# Fitting a minibinder to Listeria SbcC

How do you hold on to a surface that is both oily and acidic? Our site on the Listeria exonuclease SbcC sets aromatic and aliphatic side chains among aspartates and glutamates. A binder must cover the former without stranding the latter away from water or a polar partner.

The target, possibly a single domain of the protein: MNNQDQNLEKQLMELGKEEKKLKEELNTLNWEFDQFSSLQEMLSDSEFSSTSILFGETFKAPRTQILASRIDEIYKNQQTDSTEQTEKYLNTFFGQLTAEQALVSKRLLHVQAEKEQIQNQSINPR

Our starting design, a 65-residue minibinder that contacts it through two helices: SERKRLLLKMLKKLKKRADKLKAKFVKEMSTAPEKKREEVKEFYAKRFENVEEQIATVEKQLAKV

Predicted complex (target, then binder):
Amino acid sequence: MNNQDQNLEKQLMELGKEEKKLKEELNTLNWEFDQFSSLQEMLSDSEFSSTSILFGETFKAPRTQILASRIDEIYKNQQTDSTEQTEKYLNTFFGQLTAEQALVSKRLLHVQAEKEQIQNQSINPR
Amino acid sequence: SERKRLLLKMLKKLKKRADKLKAKFVKEMSTAPEKKREEVKEFYAKRFENVEEQIATVEKQLAKV
């Protein structure tokens, strides 16, 4: 086995580690997004907009905790646009999560493509 | 009590969400190419796990009321 073959195997190992890391990151973001989607469904019912304390144990994702705290502050201040401000925060956090999901997905696809190209070189040297 | 009523309503919404996930899973499995079937199963397994955990949490809270 020459130095070129050893270098390709090292590249595949490092790409495999990066792929695993990105898959874990994407799984975490998908879990957080699903928690947010469930929370958004609850908050669309006006009976829940002032009961953020009920969500703390059910919605454990970090951004859902931040949102619950912000909703408590909005309603304690009794602002006339409380529903609009709540929806604005929801849309902002969904935008952040969607952008992060897209970025990680793009990086994952790139790593998978590089792995496949190197694997094709090893098995079928073209 | 008001807390119990809200928890029961929350539970109903979560169970409805679980039913929608089951319907989506069945539909996607019926149209998925064979090479993508395992990927679809893993995707929905995480979503089922999430909603079932949320239901269990609300049921635990209801038992305390």
């Amino acid at each position: 086995m020459n130095n070129q073959d050893q270098n390709l195997e090292k590249q595949l190992m490092e790409l495999g580690k990066e792929e695993k890391k990105l898959k874990e990151e994407l799984n975490t973001l998908n879990w957080e997004f699903d928690q947010f989607s469930s929370l958004q469904e609850m908050l669309s019912d006006s009976e829940f907009s002032s009961t953020s304390i009920l969500f703390g144990e059910t919605f454990k994702a970090p951004r859902t905790q931040i949102l619950a705290s912000r909703i408590d502050e909005i309603y304690k201040n009794q602002q006339t646009d409380s529903t609009e401000q709540t929806e604005k925060y929801l849309n902002t956090f969904f935008g952040q999560l969607t952008a992060e999901q897209a970025l990680v997905s793009k990086r994952l696809l790139h790593v998978q493509a590089e792995k496949e190209q190197i694997q094709n070189q090893s098995i079928n040297p073209r | 009590s008001e807390r119990k009523r809200l928890l029961l309503k929350m539970l109903k919404k979560l169970k409805k969400r679980a039913d929608k996930l089951k319907a989506k899973f069945v539909k996607e499995m019926s149209t998925a190419p064979e090479k993508k079937r395992e990927e679809v199963k893993e995707f929905y397994a995480k979503r089922f796990e999430n909603v079932e955990e949320q239901i269990a949490t609300v049921e635990k809270q209801l038992a305390k009321v």

All structures here are models, so read every effect on binding as a prediction. Each round makes replacements in the parent, the best binder so far.

## Round 1: R47F and E53S

We begin on helix 2 with R47F and E53S, a large predicted loss. Binder R47 forms a salt bridge with target D34, which phenylalanine cannot do, while binder E53 only grazes the target. The variant has no reliable pose, so blaming the missing charge is an inference.

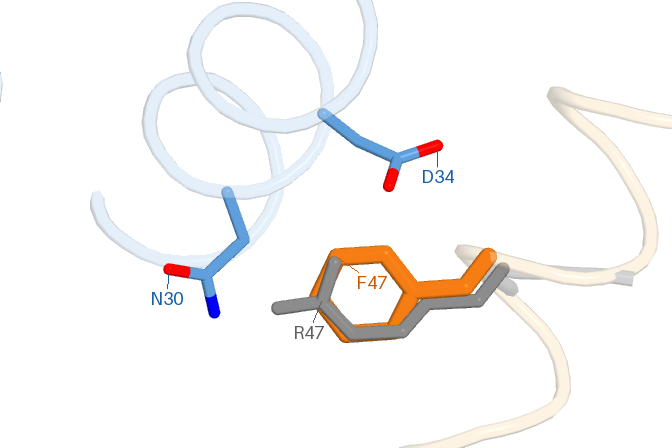
R47F overlaid on the parent's pose near target N30 and D34, with the old side chain gray, the new one orange and target residues blue. Dashes in these pictures mark polar contacts in a single prediction; the text follows the consensus of the predictions, so the two can differ.

## Round 2: K13Y and N50I

With K13Y on helix 1 and N50I on helix 2, we expect a much weaker binder. The parent's K13 lies against target M42 and F48 and pairs with D45; its N50 hydrogen-bonds to target W31 and D34. Isoleucine cannot make those bonds, but with no dependable pose, we cannot apportion the loss.

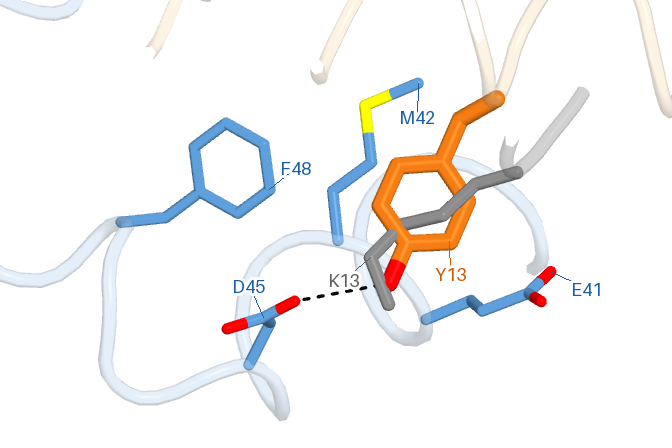
K13Y beside target E41, M42, D45 and F48.

## Round 3: K20R

K20R, on helix 1, gives a better predicted binder and becomes the parent. Both side chains form a salt bridge with target E41, and binder R47 now also packs against target D34. Arginine's broad guanidinium group may engage the carboxylate more effectively.

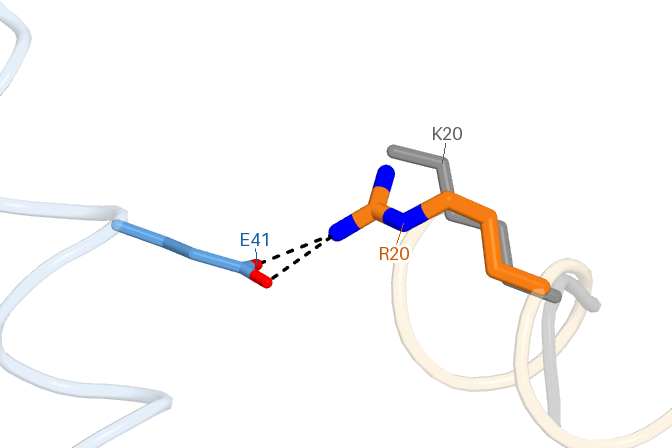
K20R beside target E41.

## Round 4: L6V and R47N

L6V on helix 1, together with R47N, brings a large predicted loss. Binder L6 rests on target F48 and L54, where valine has less reach, and asparagine gives up the charge facing target D34. Either could matter, and no convincing pose emerges.

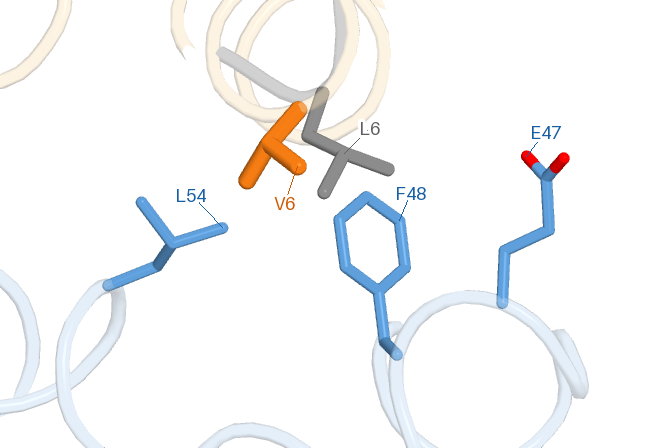
L6V overlaid on the parent's pose near target E47, F48 and L54.

## Round 5: K13I and R47S

Pair K13I with R47S and the predicted binder is far poorer. These replacements remove the positive partners of target D45 and D34, one from each helix. That plausibly explains the result, although the model cannot settle on a placement.

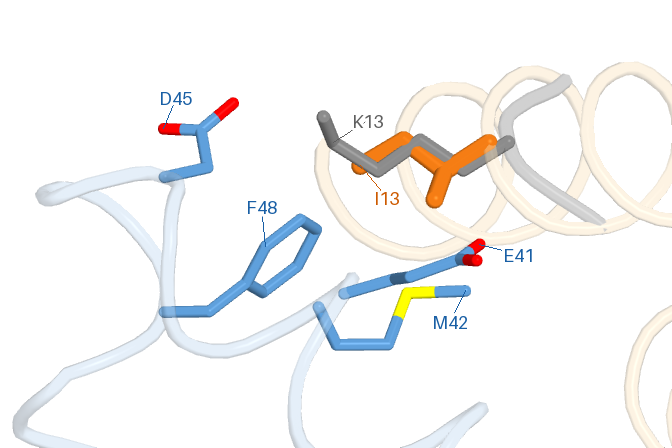
K13I overlaid on the parent's pose near target E41, M42, D45 and F48.

## Round 6: R3Q

R3Q, at the start of helix 1, is a predicted loss. Arginine lies against target L54, whereas glutamine finds no lasting contact. The longer side chain apparently helps cover this hydrophobic edge.

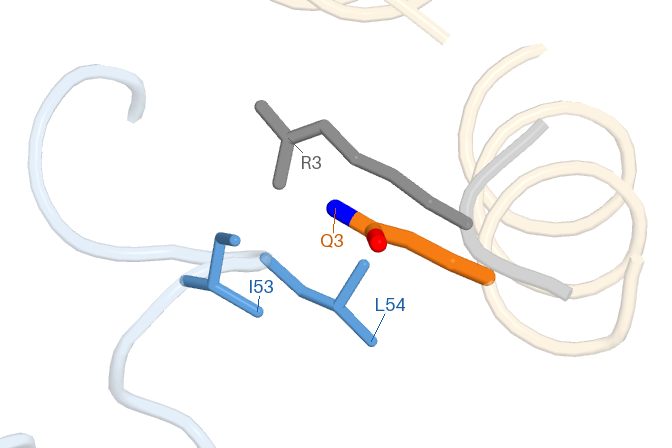
R3Q near target I53 and L54.

## Round 7: K13Y and Q54M

Combining K13Y with Q54M on helix 2 yields a large predicted gain, and both carry forward. Binder Y13 keeps the packing on target M42, D45 and F48, adds E41, and trades the D45 salt bridge for a hydrogen bond. At binder position 54, glutamine's hydrogen bond to target S38 and contact with T58 give way to methionine packing on Q35, S38 and F59. Binder R3 also gains a salt bridge with target E57.

Both replacements plausibly bury more nonpolar surface, but neither is tested alone. Tyrosine's presence here does cast suspicion on N50I in round 2.

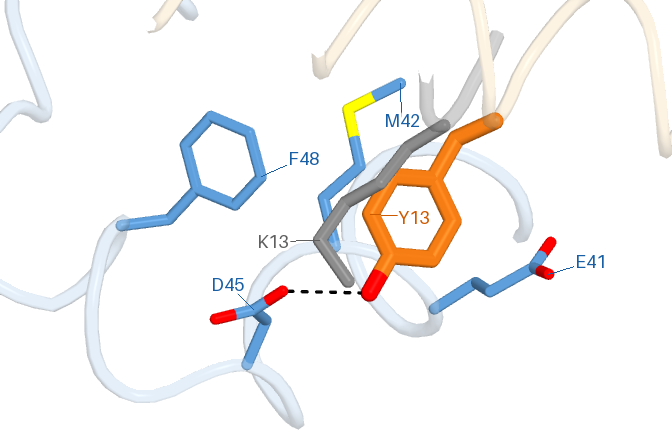
K13Y against target E41, M42, D45 and F48.

## Round 8: S30A and N50D

S30A on helix 1 with N50D is expected to be a much weaker binder. Binder position 30 has no persistent target contact either way. The parent's N50 packs on target W31 and D34 and hydrogen-bonds to D34; aspartate engages only W31, perhaps because the two carboxylates repel.

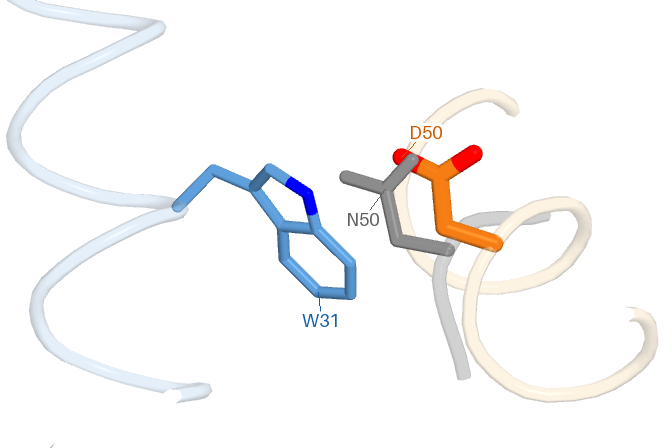
N50D near target W31, with the parent overlaid on the new pose.

## Round 9: F43Y

F43Y, on helix 2, leaves predicted binding about level, and we keep the parent. Either ring merely brushes target N30, so the added hydroxyl seems to have little to do.

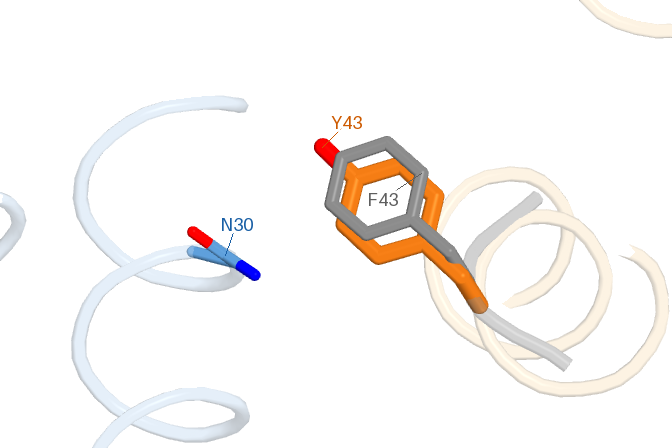
F43Y near target N30.

## Round 10: F43Y and N50D

Together, F43Y and N50D produce a large predicted loss. Binder D50 again keeps target W31 but abandons D34, and binder M10 loses target L54 and F59. Since F43Y alone changes little, aspartate is the likely cause.

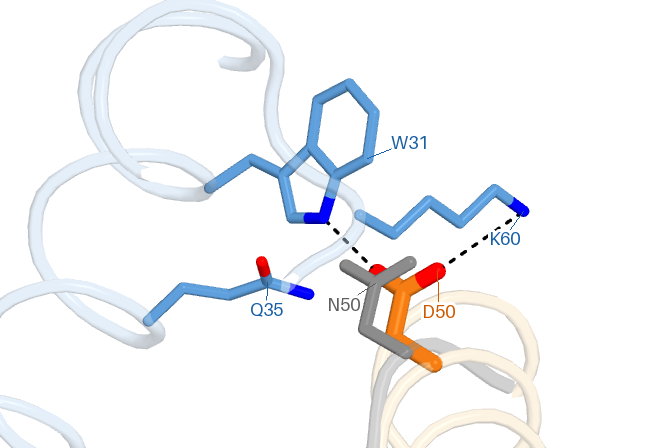
N50D near target W31, Q35 and K60, with the parent overlaid on the new pose.

## Round 11: K9W and R20E

On helix 1, K9W and R20E make a far poorer predicted binder. The parent's K9 forms salt bridges with target D45 and E47, and its R20 with E41. Tryptophan removes one charge and glutamate reverses the other, presumably a bad match for these acids, though no trustworthy pose shows us.

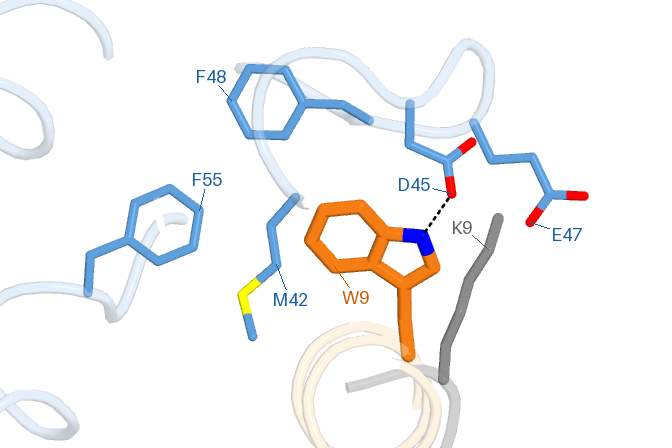
K9W near target M42, D45, E47, F48 and F55.

## Round 12: R17L and E53D

R17L on helix 1 with E53D is expected to be a weaker binder. Binder R17 hydrogen-bonds to target S37 and S38 and pairs with E41; leucine only packs on D34. Binder E53 hydrogen-bonds to target W31 in this parent, but the shorter aspartate holds no contact. Binder K16 picks up target E41, apparently without making up the difference.

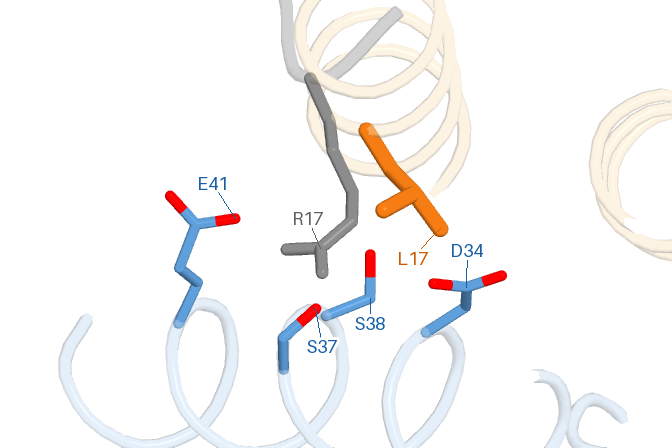
R17L near target D34, S37, S38 and E41.

## Round 13: Q61R

Near the end of helix 2, Q61R brings a predicted loss. Glutamine hydrogen-bonds to target T58 and the backbone of E57. Arginine keeps the T58 bond and packs there, but drops the backbone bond, while binder M10 loses target F59. Fit may matter more than charge here.

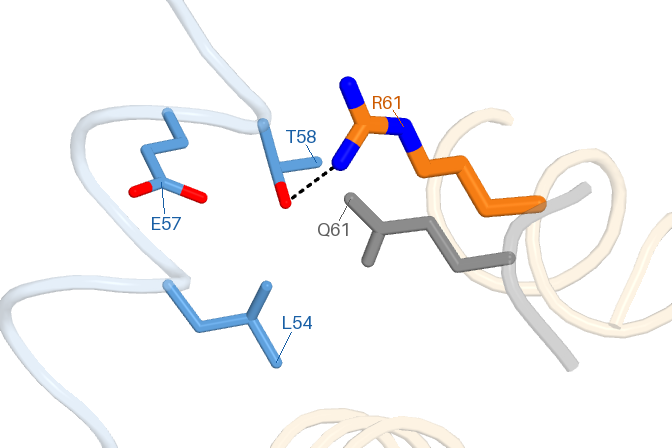
Q61R near target L54, E57 and T58.

## Round 14: R17Q and R47V

R17Q with R47V is a large predicted loss. Binder Q17 exchanges arginine's contacts with target S37, S38 and E41 for a hydrogen bond to the D34 backbone. Binder V47 loses target N30 and the D34 salt bridge. The pose shifts, suggesting that one or both arginines help position the binder.

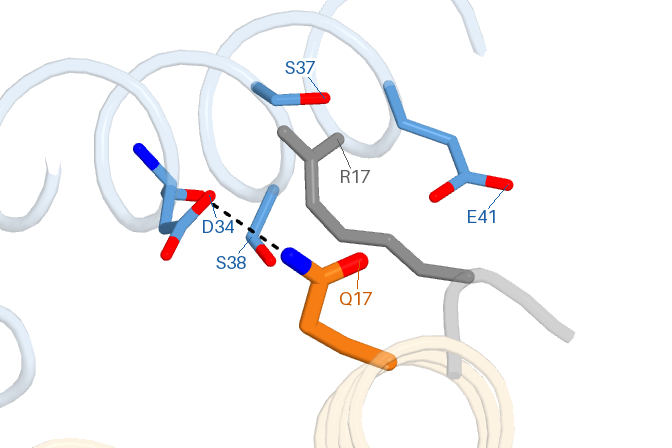
R17Q near target D34, S37, S38 and E41.

## Round 15: N50D

By itself, N50D gives a far poorer predicted binder. Aspartate hydrogen-bonds to target W31 but again loses D34, and binder R3 and M10 lose target E57 and F59, respectively. This replacement is enough to account for rounds 8 and 10. Asparagine can donate a hydrogen bond to D34, whereas a similarly sized acid probably repels it.

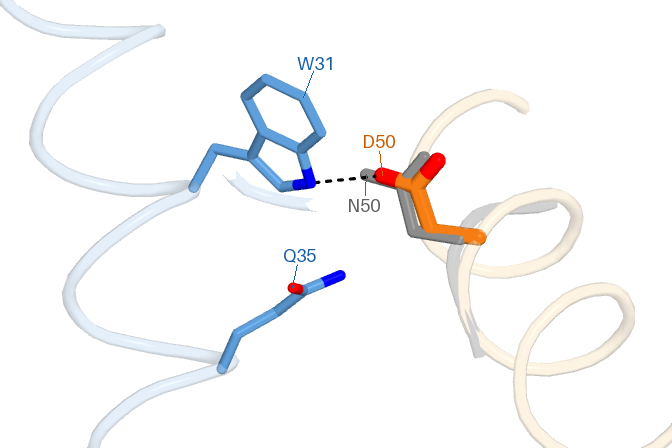
N50D near target W31 and Q35, with the parent overlaid on the new pose.

## Round 16: R17H and E53A

With R17H and E53A, predicted binding is essentially unchanged, so the parent stays. Binder H17 leaves target S37, S38 and E41 to pack on and hydrogen-bond to D34, and binder A53 loses target W31. New contacts, from binder K36 to target Q112 and binder E39 to target K23, may compensate, although E39 also approaches target E19. The contacts do not fully explain the tie, but neither R17 nor E53 appears indispensable.

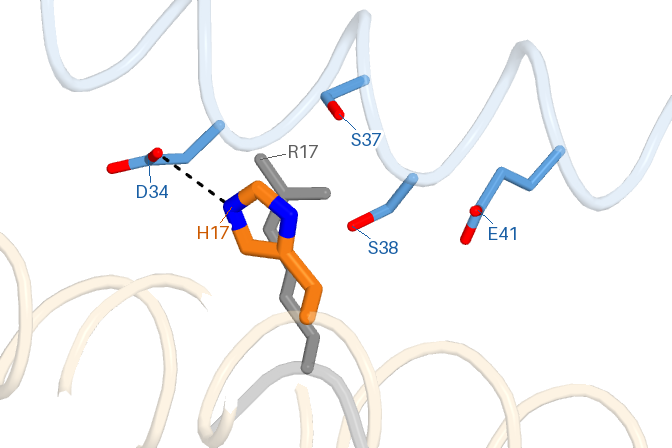
R17H near target D34, S37, S38 and E41.

## Round 17: M10V

M10V, on helix 1, is expected to be a weaker binder. Methionine reaches target M42, F48, L54, F55, T58 and F59, while valine retains only M42 and F48. The short, branched side chain probably leaves this patch underfilled.

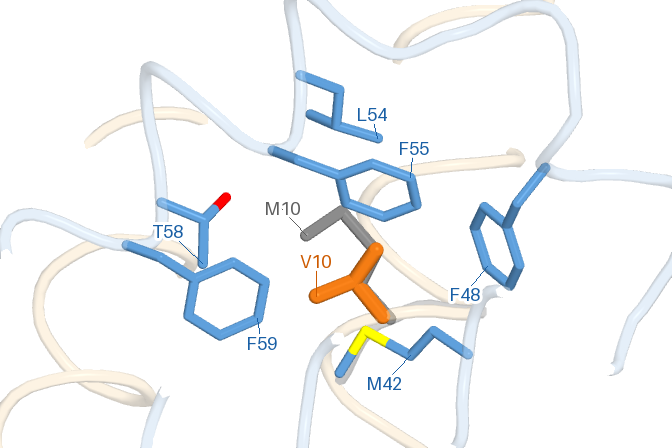
M10V among target M42, F48, L54, F55, T58 and F59.

## What this target wants

The best design comes from round 7 and carries K13Y, K20R and Q54M. It is expected to be a much stronger binder than the start, and its interface is modeled with confidence.

Its sequence: SERKRLLLKMLKYLKKRADRLKAKFVKEMSTAPEKKREEVKEFYAKRFENVEEMIATVEKQLAKV

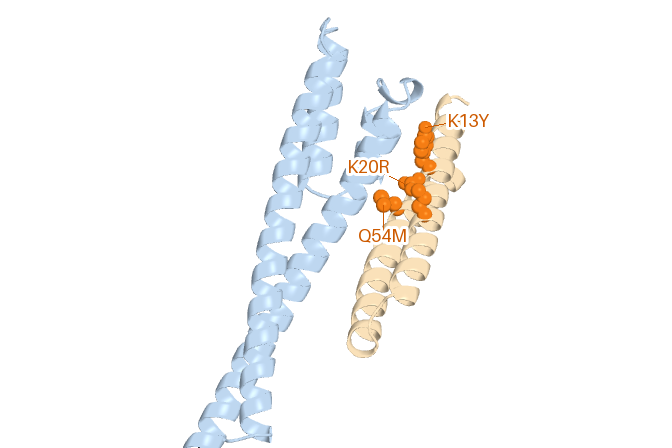
The final complex, with the target pale blue, the binder pale orange and the side chains that differ from the start as orange spheres.

The predictions favor a well-filled hydrophobic center. Binder M10 supplies a long, flexible side chain, flanked by L6 and L14. Y13 and M54, supported as a pair, extend the packing toward target F48 and F59.

Around that center, they favor positive partners for the target's acids: binder R20 for E41, K9 for D45 and E47, and R47 for D34, though the last two are only ever replaced alongside other residues. Binder R3 adds reach to target L54 and E57. Neutral amides suit binder positions 50 and 61, while 43 accepts either ring tried and 17 accepts histidine when paired with E53A.

The models advise against shortening binder positions 3 and 10, putting arginine at 61, or stripping charges from the rim. Most clearly, they disfavor aspartate at binder position 50, beside target D34.